A surface that sets acidic side chains beside a loop of phenylalanines and prolines poses a mixed chemical problem: a binder must cover the nonpolar parts without stripping water from charges it cannot satisfy. The target here is a bacterial lipocalin-like domain-containing protein, and the binder is a nanobody. All structures and binding changes below are computed predictions, not experimental observations.

Target sequence: MDPLLQHWIHSHEEDTDTEMVFRPASFNFPPARGRKGFELSPDGALIDYGIGPADRRQQTSGKWKRTGDDLTLDAGARRVLKIVSVSNDRLVAKK

Starting nanobody: DVQLQASGGGSVQAGGSLRLSCVASQNLSRFNVVGWYRQVPGSQRERVALIINGVISYAGSVEGRFTISRDNAKNSIYLQMNNLKPEDSAVYYCRAESTDGYWGQGTQVTVSS

Co-folded model of the target and the binder:
């Protein structure tokens, strides 16, 4: 079972200067104005959950892949996260 | 209004231990996030350890060495700091947050080599 295959939400409270922390969508997040995230499917499909113009939530479909520690997310704009660690309840990536 | 009072700082040699305490003027259970930050001069405050709706999260630089805990009966938050390093020298601040966030006054930790 690949722990990457789930809906990840940015837990910005847990960030450091160099690292971002993500938690599963089931995590009991404290209140926030909005939270970015992404969902990784086994077939390579990606859903990006972003904040669009005028602070509107938006979803963009795309593709993802992992090569070593590089997690590539491509939903119109390409983004690469360097995975530091991943478990069922936590994903840590370099900024 | 919520007041947080931090204490327990001091000077220790590298490898030593300190225990920080933070006493809240109100029941801690009303807060979604409680924990500790630290700051060195010229830098922003950085997260050290948080309890987020009951889930503990540490900065990577302190994981395995620091332990955060809370005692709701005493309205207190603690930070046990073991195997201290010179890089841990900073002013440590406790924080409690729900809709609004509150900071304690700092307590200085100085670790000499």
């Amino acid at each position: 079972m690949d722990p990457l295959l789930q809906h990840w939400i940015h837990s910005h409270e847990e960030d450091t200067d160099t690292e971002m922390v993500f938690r599963p969508a089931s995590f009991n997040f404290p209140p926030a104005r909005g939270r970015k995230g992404f969902e990784l499917s086994p077939d390579g499909a990606l859903i990006d959950y972003g904040i669009g113009p005028a602070d509107r939530r938006q979803q963009t479909s795309g593709k993802w892949k992992r090569t070593g520690d590089d997690l590539t997310l491509d939903a119109g704009a390409r983004r690469v996260l360097k995975i530091v660690s991943v478990s069922n309840d936590r994903l840590v990536a370099k900024k | 209004d919520v007041q947080l009072q931090a204490s327990g700082g001091g000077s220790v040699q590298a490898g030593g231990s300190l225990r920080l305490s933070c006493v809240a003027s109100q029941n801690l259970s009303r807060f979604n996030v409680v924990g500790w930050y630290r700051q060195v001069p010229g830098s922003q405050r950085e997260r050290v350890a948080l309890i987020i709706n009951g889930v503990i999260s540490y900065a990577g630089s302190v994981e395995g060495r620091f332990t955060i805990s809370r005692d709701n009966a005493k309205n207190s938050i603690y930070l046990q700091m073991n195997n201290l390093k010179p890089e841990d020298s900073a002013v440590y601040y406790c924080r409690a947050e729900s809709t609004d966030g509150y900071w304690g006054q700092g307590t200085q930790v100085t670790v000499s080599s």

Numbering runs sequentially along each chain, without an antibody numbering scheme. Replacements are always in the binder, and each variant is built on the running best, initially the starting nanobody.

## Variant 1: Positions 50, 52 and 53

Leu50→Arg/Ile52→His/Asn53→Leu alters CDR2. Leu50 rests against target Glu13, Ile52 against Glu14, Phe27 and Pro30, and Asn53 hydrogen-bonds to the Asn28 backbone. The mutation is predicted to compromise affinity severely. No reliable pose emerges. Arginine might suit the glutamates, but losing nonpolar packing and a hydrogen bond may outweigh that.

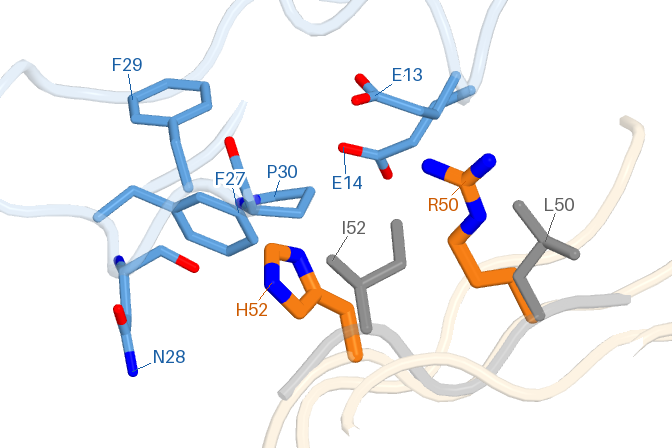
Ile52→His and Leu50→Arg on the earlier pose near target Glu13, Glu14 and Phe27, with old side chains gray, new ones orange and target residues blue. The close-ups each come from a single predicted structure, whose polar contacts are dashed; the discussion ignores those that don't recur across predictions.

## Variant 2: Positions 50, 52 and 59

Leu50→Glu/Ile52→Ser/Ala59→Leu changes the same two nonpolar contacts, plus a CDR2 alanine that grazes target Thr16. Introduced into the binder, it gives a much lower predicted affinity. The placement is uncertain, but Glu50 plausibly repels the target's glutamates while serine covers less of Phe27.

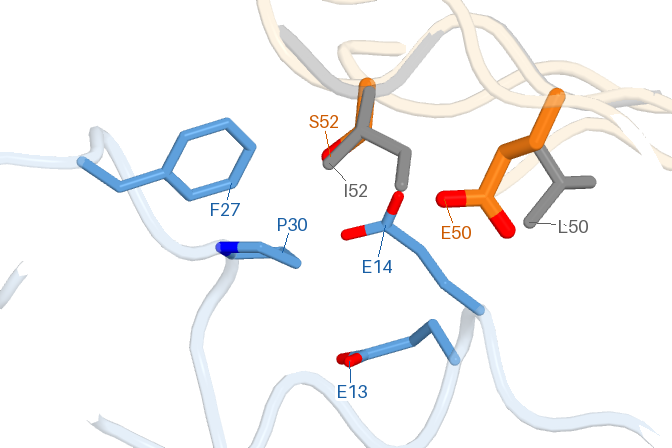
Ile52→Ser and Leu50→Glu on the earlier pose, with target Glu13, Glu14, Phe27 and Pro30.

## Variant 3: Positions 53, 55 and 57

Asn53→Asp/Val55→Ile/Ser57→Ile replaces CDR2 residues touching target Asn28, Phe27 and Glu14, respectively. Probably, it leaves the binder binding far less tightly. There is no dependable structure to inspect. Neither aspartate nor isoleucine can donate the side-chain hydrogen bonds that Asn53 and Ser57 can, which may contribute.

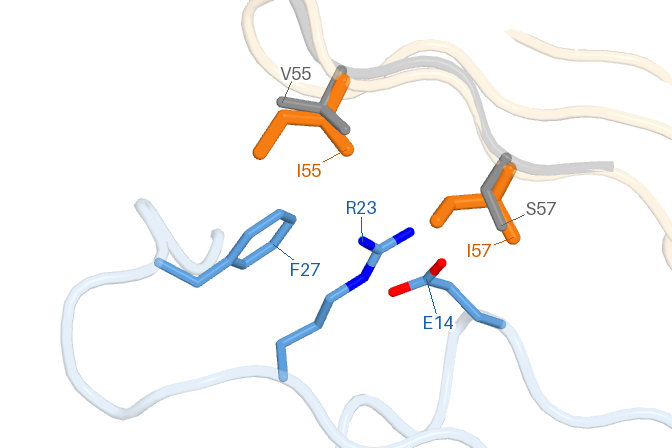
Ser57→Ile and Val55→Ile on the earlier pose, with target Glu14, Arg23 and Phe27.

## Variant 4: Positions 55, 57 and 97

In Val55→Thr/Ser57→Trp/Glu97→Trp, the valine lies against target Phe27, the serine hydrogen-bonds to Glu14, and the CDR3 glutamate has no steady partner. Carrying these replacements, the binder is predicted to bind better, and it becomes the running best.

Thr55 keeps the Phe27 contact, Trp57 lies against target Arg90, and Trp97 covers His12 and Glu13. The pose shifts: binder Val33 moves from Pro30 to Glu13, Leu50 moves from Glu13 to Glu14, Ile52 leaves Pro30, and framework Gln44 hydrogen-bonds to target Thr18. Broad indole rings suit arginine and histidine, and removing a negative charge near an acidic patch may help too. No single replacement can take the credit.

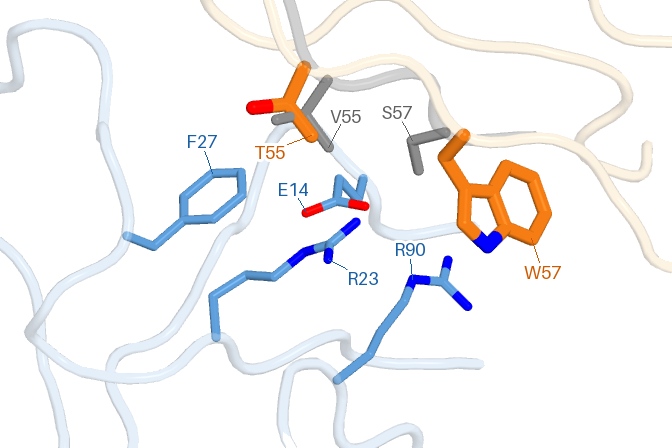
Ser57→Trp and Val55→Thr with target Glu14, Arg23, Phe27 and Arg90.

## Variant 5: Positions 50, 52 and 97

Leu50→Pro/Ile52→Asn/Trp97→Tyr changes both CDR2 aliphatics on target Glu14, along with the ring over His12 and Glu13. This variant should bind far less tightly than the running best. It finds no convincing pose; proline may distort the strand, and the other replacements reduce nonpolar surface.

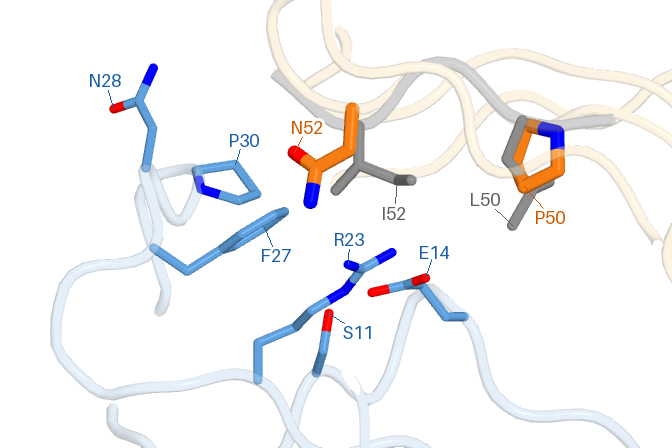
Ile52→Asn and Leu50→Pro on the earlier pose, near target Glu14, Phe27 and Pro30.

## Variant 6: Positions 28 and 33

Leu28→Ile/Val33→Ala lies in CDR1, where Leu28 makes no lasting contact and Val33 touches target Glu13. The prediction places it above the running best, so both replacements are carried forward.

Ile28 still has no steady partner, and Ala33 keeps Glu13. Framework Tyr37 gains a hydrogen bond to the Glu13 backbone, and Ile52 regains target Pro30. The smaller alanine may allow closer seating, although an indirect effect of Ile28 remains possible.

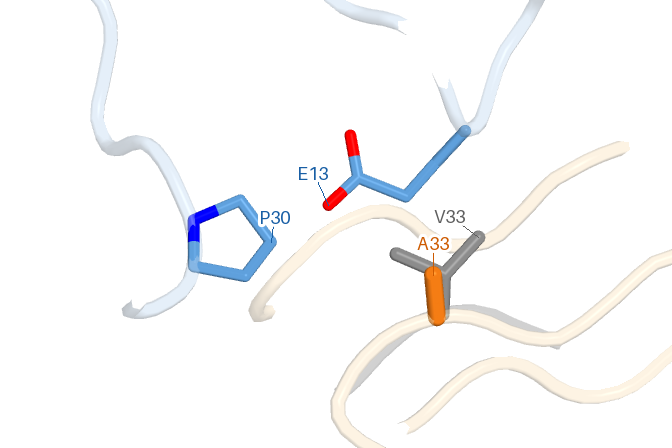
Val33→Ala with target Glu13 and Pro30.

## Variant 7: Positions 32, 33 and 50

Asn32→Glu/Ala33→His/Leu50→Asn replaces a CDR1 asparagine lying on target Pro30 and Pro31, and residues touching Glu13 and Glu14. The mutation is expected to cut affinity sharply. With no trustworthy pose, crowding by histidine, added negative charge and loss of leucine packing are all candidate causes.

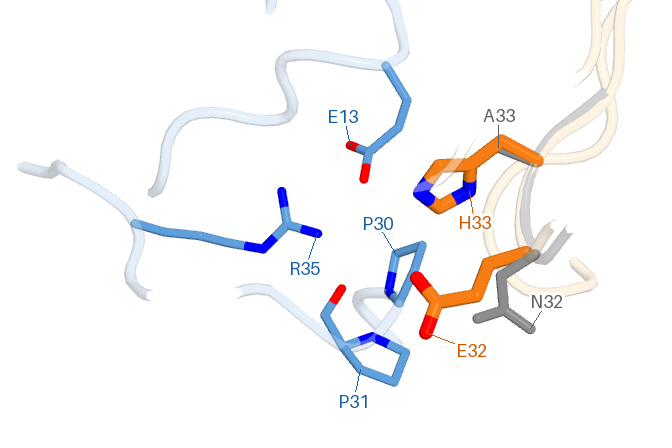
Asn32→Glu and Ala33→His on the earlier pose, near target Glu13, Pro30 and Pro31.

## Variant 8: Positions 32, 55 and 57

Asn32→Gly/Thr55→Leu/Trp57→Phe changes the contacts with the target's proline pair, Phe27 and Arg90, respectively. Introduced together, these give a greatly reduced computed affinity. The binding arrangement is uncertain. Glycine has no side chain to lay on the prolines, and phenylalanine offers arginine a smaller face, so lost coverage is a reasonable guess.

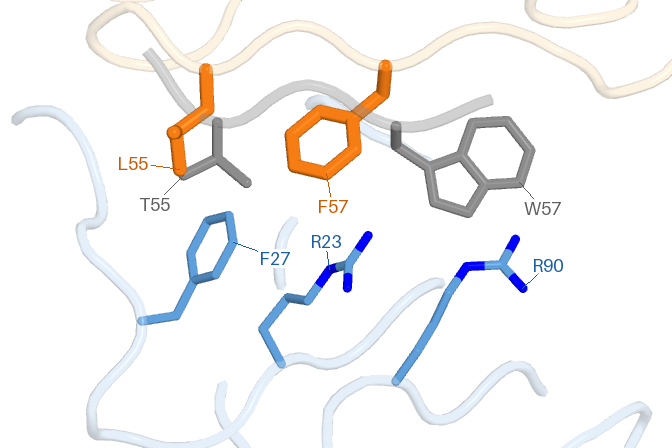
Trp57→Phe and Thr55→Leu with target Arg23, Phe27 and Arg90.

## Variant 9: Positions 52, 53 and 95

Ile52→Leu/Asn53→Tyr/Arg95→Lys includes a CDR3 arginine that only brushes target Asp15. Ile52 spans Glu14, Phe27 and Pro30, while Asn53 now hydrogen-bonds to Asn28 and to the backbone of Asn28 and Phe29. Probably, the replacements leave binding much weaker. No firm pose results, and tyrosine seems unlikely to reproduce that compact polar network.

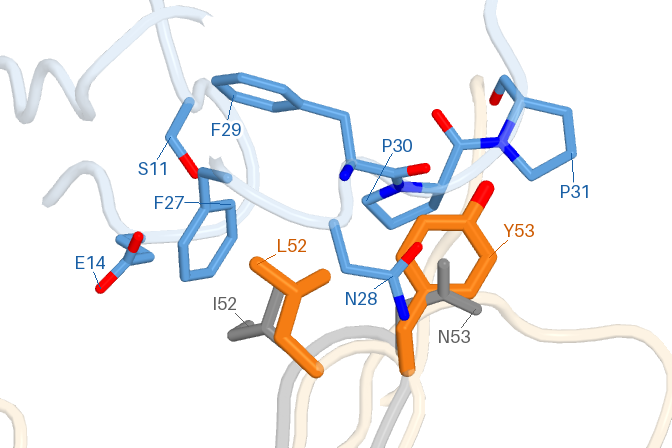
Asn53→Tyr and Ile52→Leu on the earlier pose, near target Glu14 and the Phe27–Pro31 loop.

## Variant 10: Positions 32 and 33

Asn32→Tyr/Ala33→Thr enlarges the CDR1 residues touching the target's prolines and Glu13. Carrying this pair, the binder is modelled to bind far worse than the running best. It has no settled placement. Space may be limited here, though the similarly sized valine was accommodated at position 33 earlier.

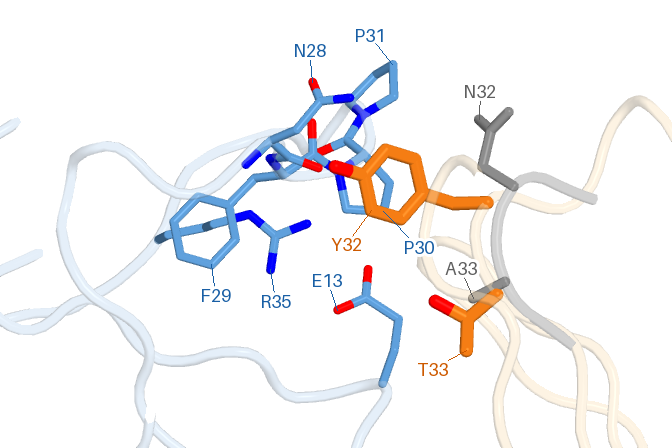
Asn32→Tyr and Ala33→Thr on the earlier pose, near target Glu13, Pro30 and Pro31.

## Variant 11: Position 52

Ile52→Leu, on its own, swaps the residue against target Glu14, Phe27 and Pro30 for its isomer. The variant should bind much less tightly than the running best. No reliable pose is found. Because only the branching changes, the site appears to read shape as well as hydrophobicity. This replacement alone could account for variant 9.

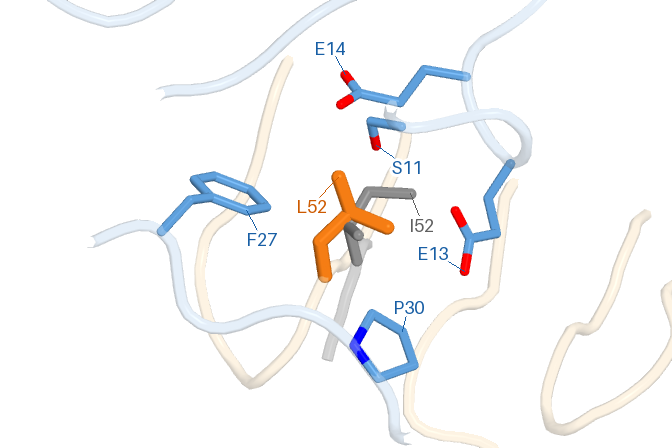
Ile52→Leu near target Glu14, Phe27 and Pro30.

## Variant 12: Position 53

Asn53→Ser shortens the residue hydrogen-bonded to target Asn28 and Phe29. The calculation places it far below the running best, without a credible pose. Serine is polar, but its hydroxyl probably cannot match the reach of an amide that donates and accepts through separate atoms.

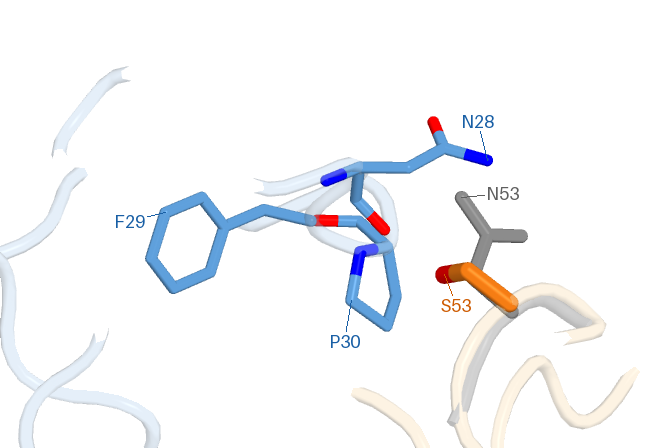
Asn53→Ser on the earlier pose, with target Asn28, Phe29 and Pro30.

## Variant 13: Position 99

Thr99→Ile changes a CDR3 residue with no consistent target contact. The mutation is predicted to boost affinity, and it joins the running best. Ile99 rests on target Ala32, and binder Tyr37 gains a hydrogen bond to the Asp15 backbone. Isoleucine keeps threonine's branching but is longer and nonpolar, which likely lets it cover the alanine's methyl group.

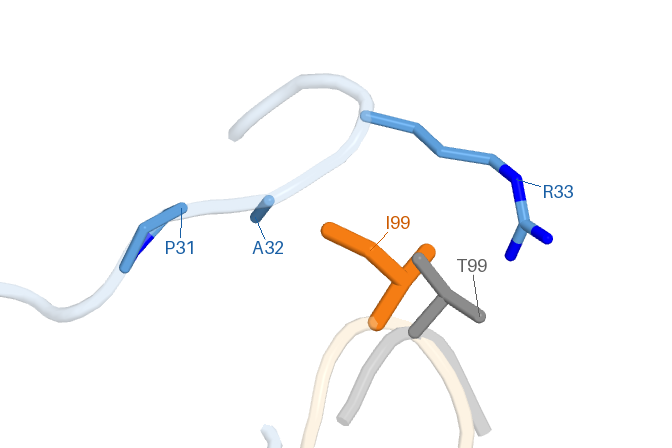
Thr99→Ile with target Pro31, Ala32 and Arg33.

## Variant 14: Positions 52 and 95

Ile52→Val/Arg95→Leu trims the contact with target Glu14, Phe27 and Pro30 and removes a charge at the edge of Asp15. Introduced into the binder, the pair gives a far poorer predicted affinity. The pose is unresolved. Valine may underfill the site, or the arginine may matter more than its light contact suggests.

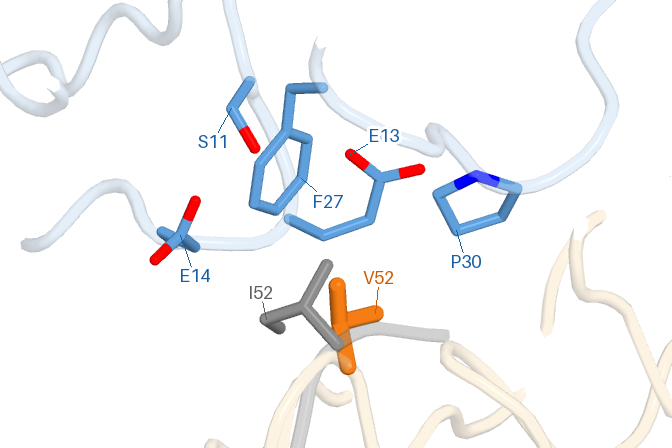
Ile52→Val near target Glu14, Phe27 and Pro30.

## Variant 15: Positions 55, 97 and 99

Thr55→Val/Trp97→Tyr/Ile99→Val alters the contacts with target Phe27, the His12–Glu13 pair and Ala32. Trp97 by now also hydrogen-bonds to the Glu13 backbone. Probably, the changes leave the binder holding the target far more weakly. No dependable pose emerges; losing the indole's hydrogen bond or the reach of Ile99 could be responsible.

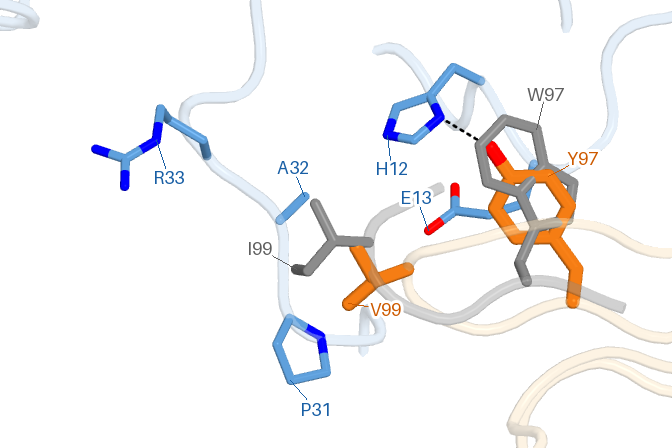
Trp97→Tyr and Ile99→Val near target His12, Glu13 and Ala32.

## Variant 16: Positions 53 and 99

Asn53→Val/Ile99→Leu replaces the amide bonded to target Asn28 and Phe29 and the side chain on Ala32. Carrying both, the binder is expected to bind much worse than the running best. Its placement is unclear, but valine cannot make side-chain hydrogen bonds, so the likely problem echoes variant 12.

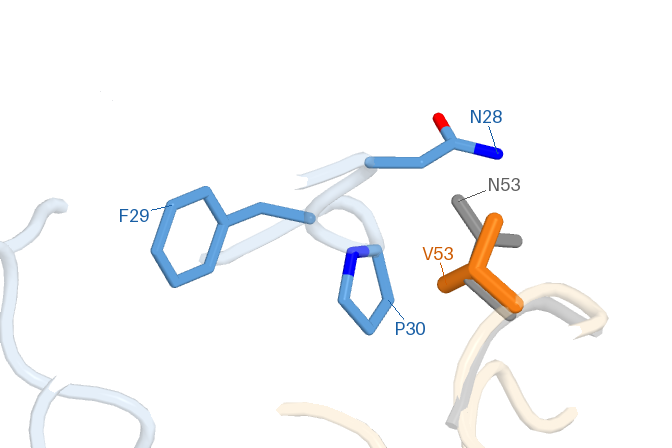
Asn53→Val on the earlier pose, with target Asn28, Phe29 and Pro30.

## What this target wants

The overall best is variant 13, carrying Leu28→Ile/Val33→Ala/Val55→Thr/Ser57→Trp/Glu97→Trp/Thr99→Ile. It is predicted to bind far better than the start, with a confidently modelled interface.

Final sequence: DVQLQASGGGSVQAGGSLRLSCVASQNISRFNAVGWYRQVPGSQRERVALIINGTIWYAGSVEGRFTISRDNAKNSIYLQMNNLKPEDSAVYYCRAWSIDGYWGQGTQVTVSS

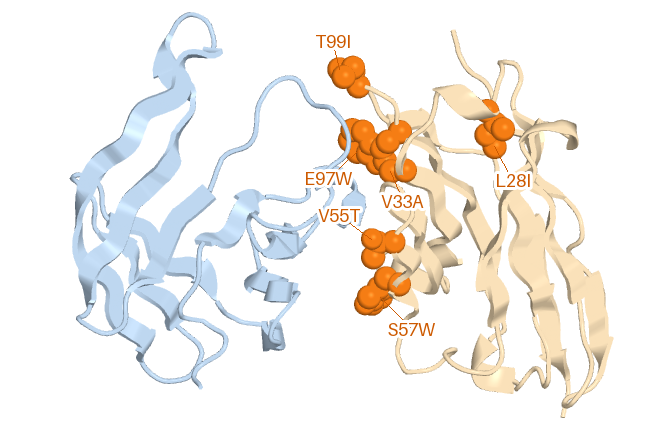
The whole final complex, with the target pale blue, the binder pale orange and side chains that differ from the start as orange spheres.

The predictions favor a precisely shaped CDR2: isoleucine at 52 against target Glu14, Phe27 and Pro30, and asparagine at 53 to hydrogen-bond with the Asn28–Phe29 loop. They also favor nonpolar isoleucine at 99 on target Ala32. Single replacements support each of these choices.

With evidence only from combined changes, they favor tryptophans at 57 and 97 over target Arg90 and His12–Glu13, leucine at 50, and compact residues at 32, 33 and 55. The binder's framework contributes too: Tyr37 hydrogen-bonds to the target backbone, Gln44 to Thr18, and Arg47 forms a salt bridge with Glu19, despite lying near Arg90.

Above all, the predictions argue against substituting Ile52 or Asn53, even conservatively. More tentatively, they discourage smaller rings at 57 and 97, bulk at 32 and 33, and charged or polar residues at 50.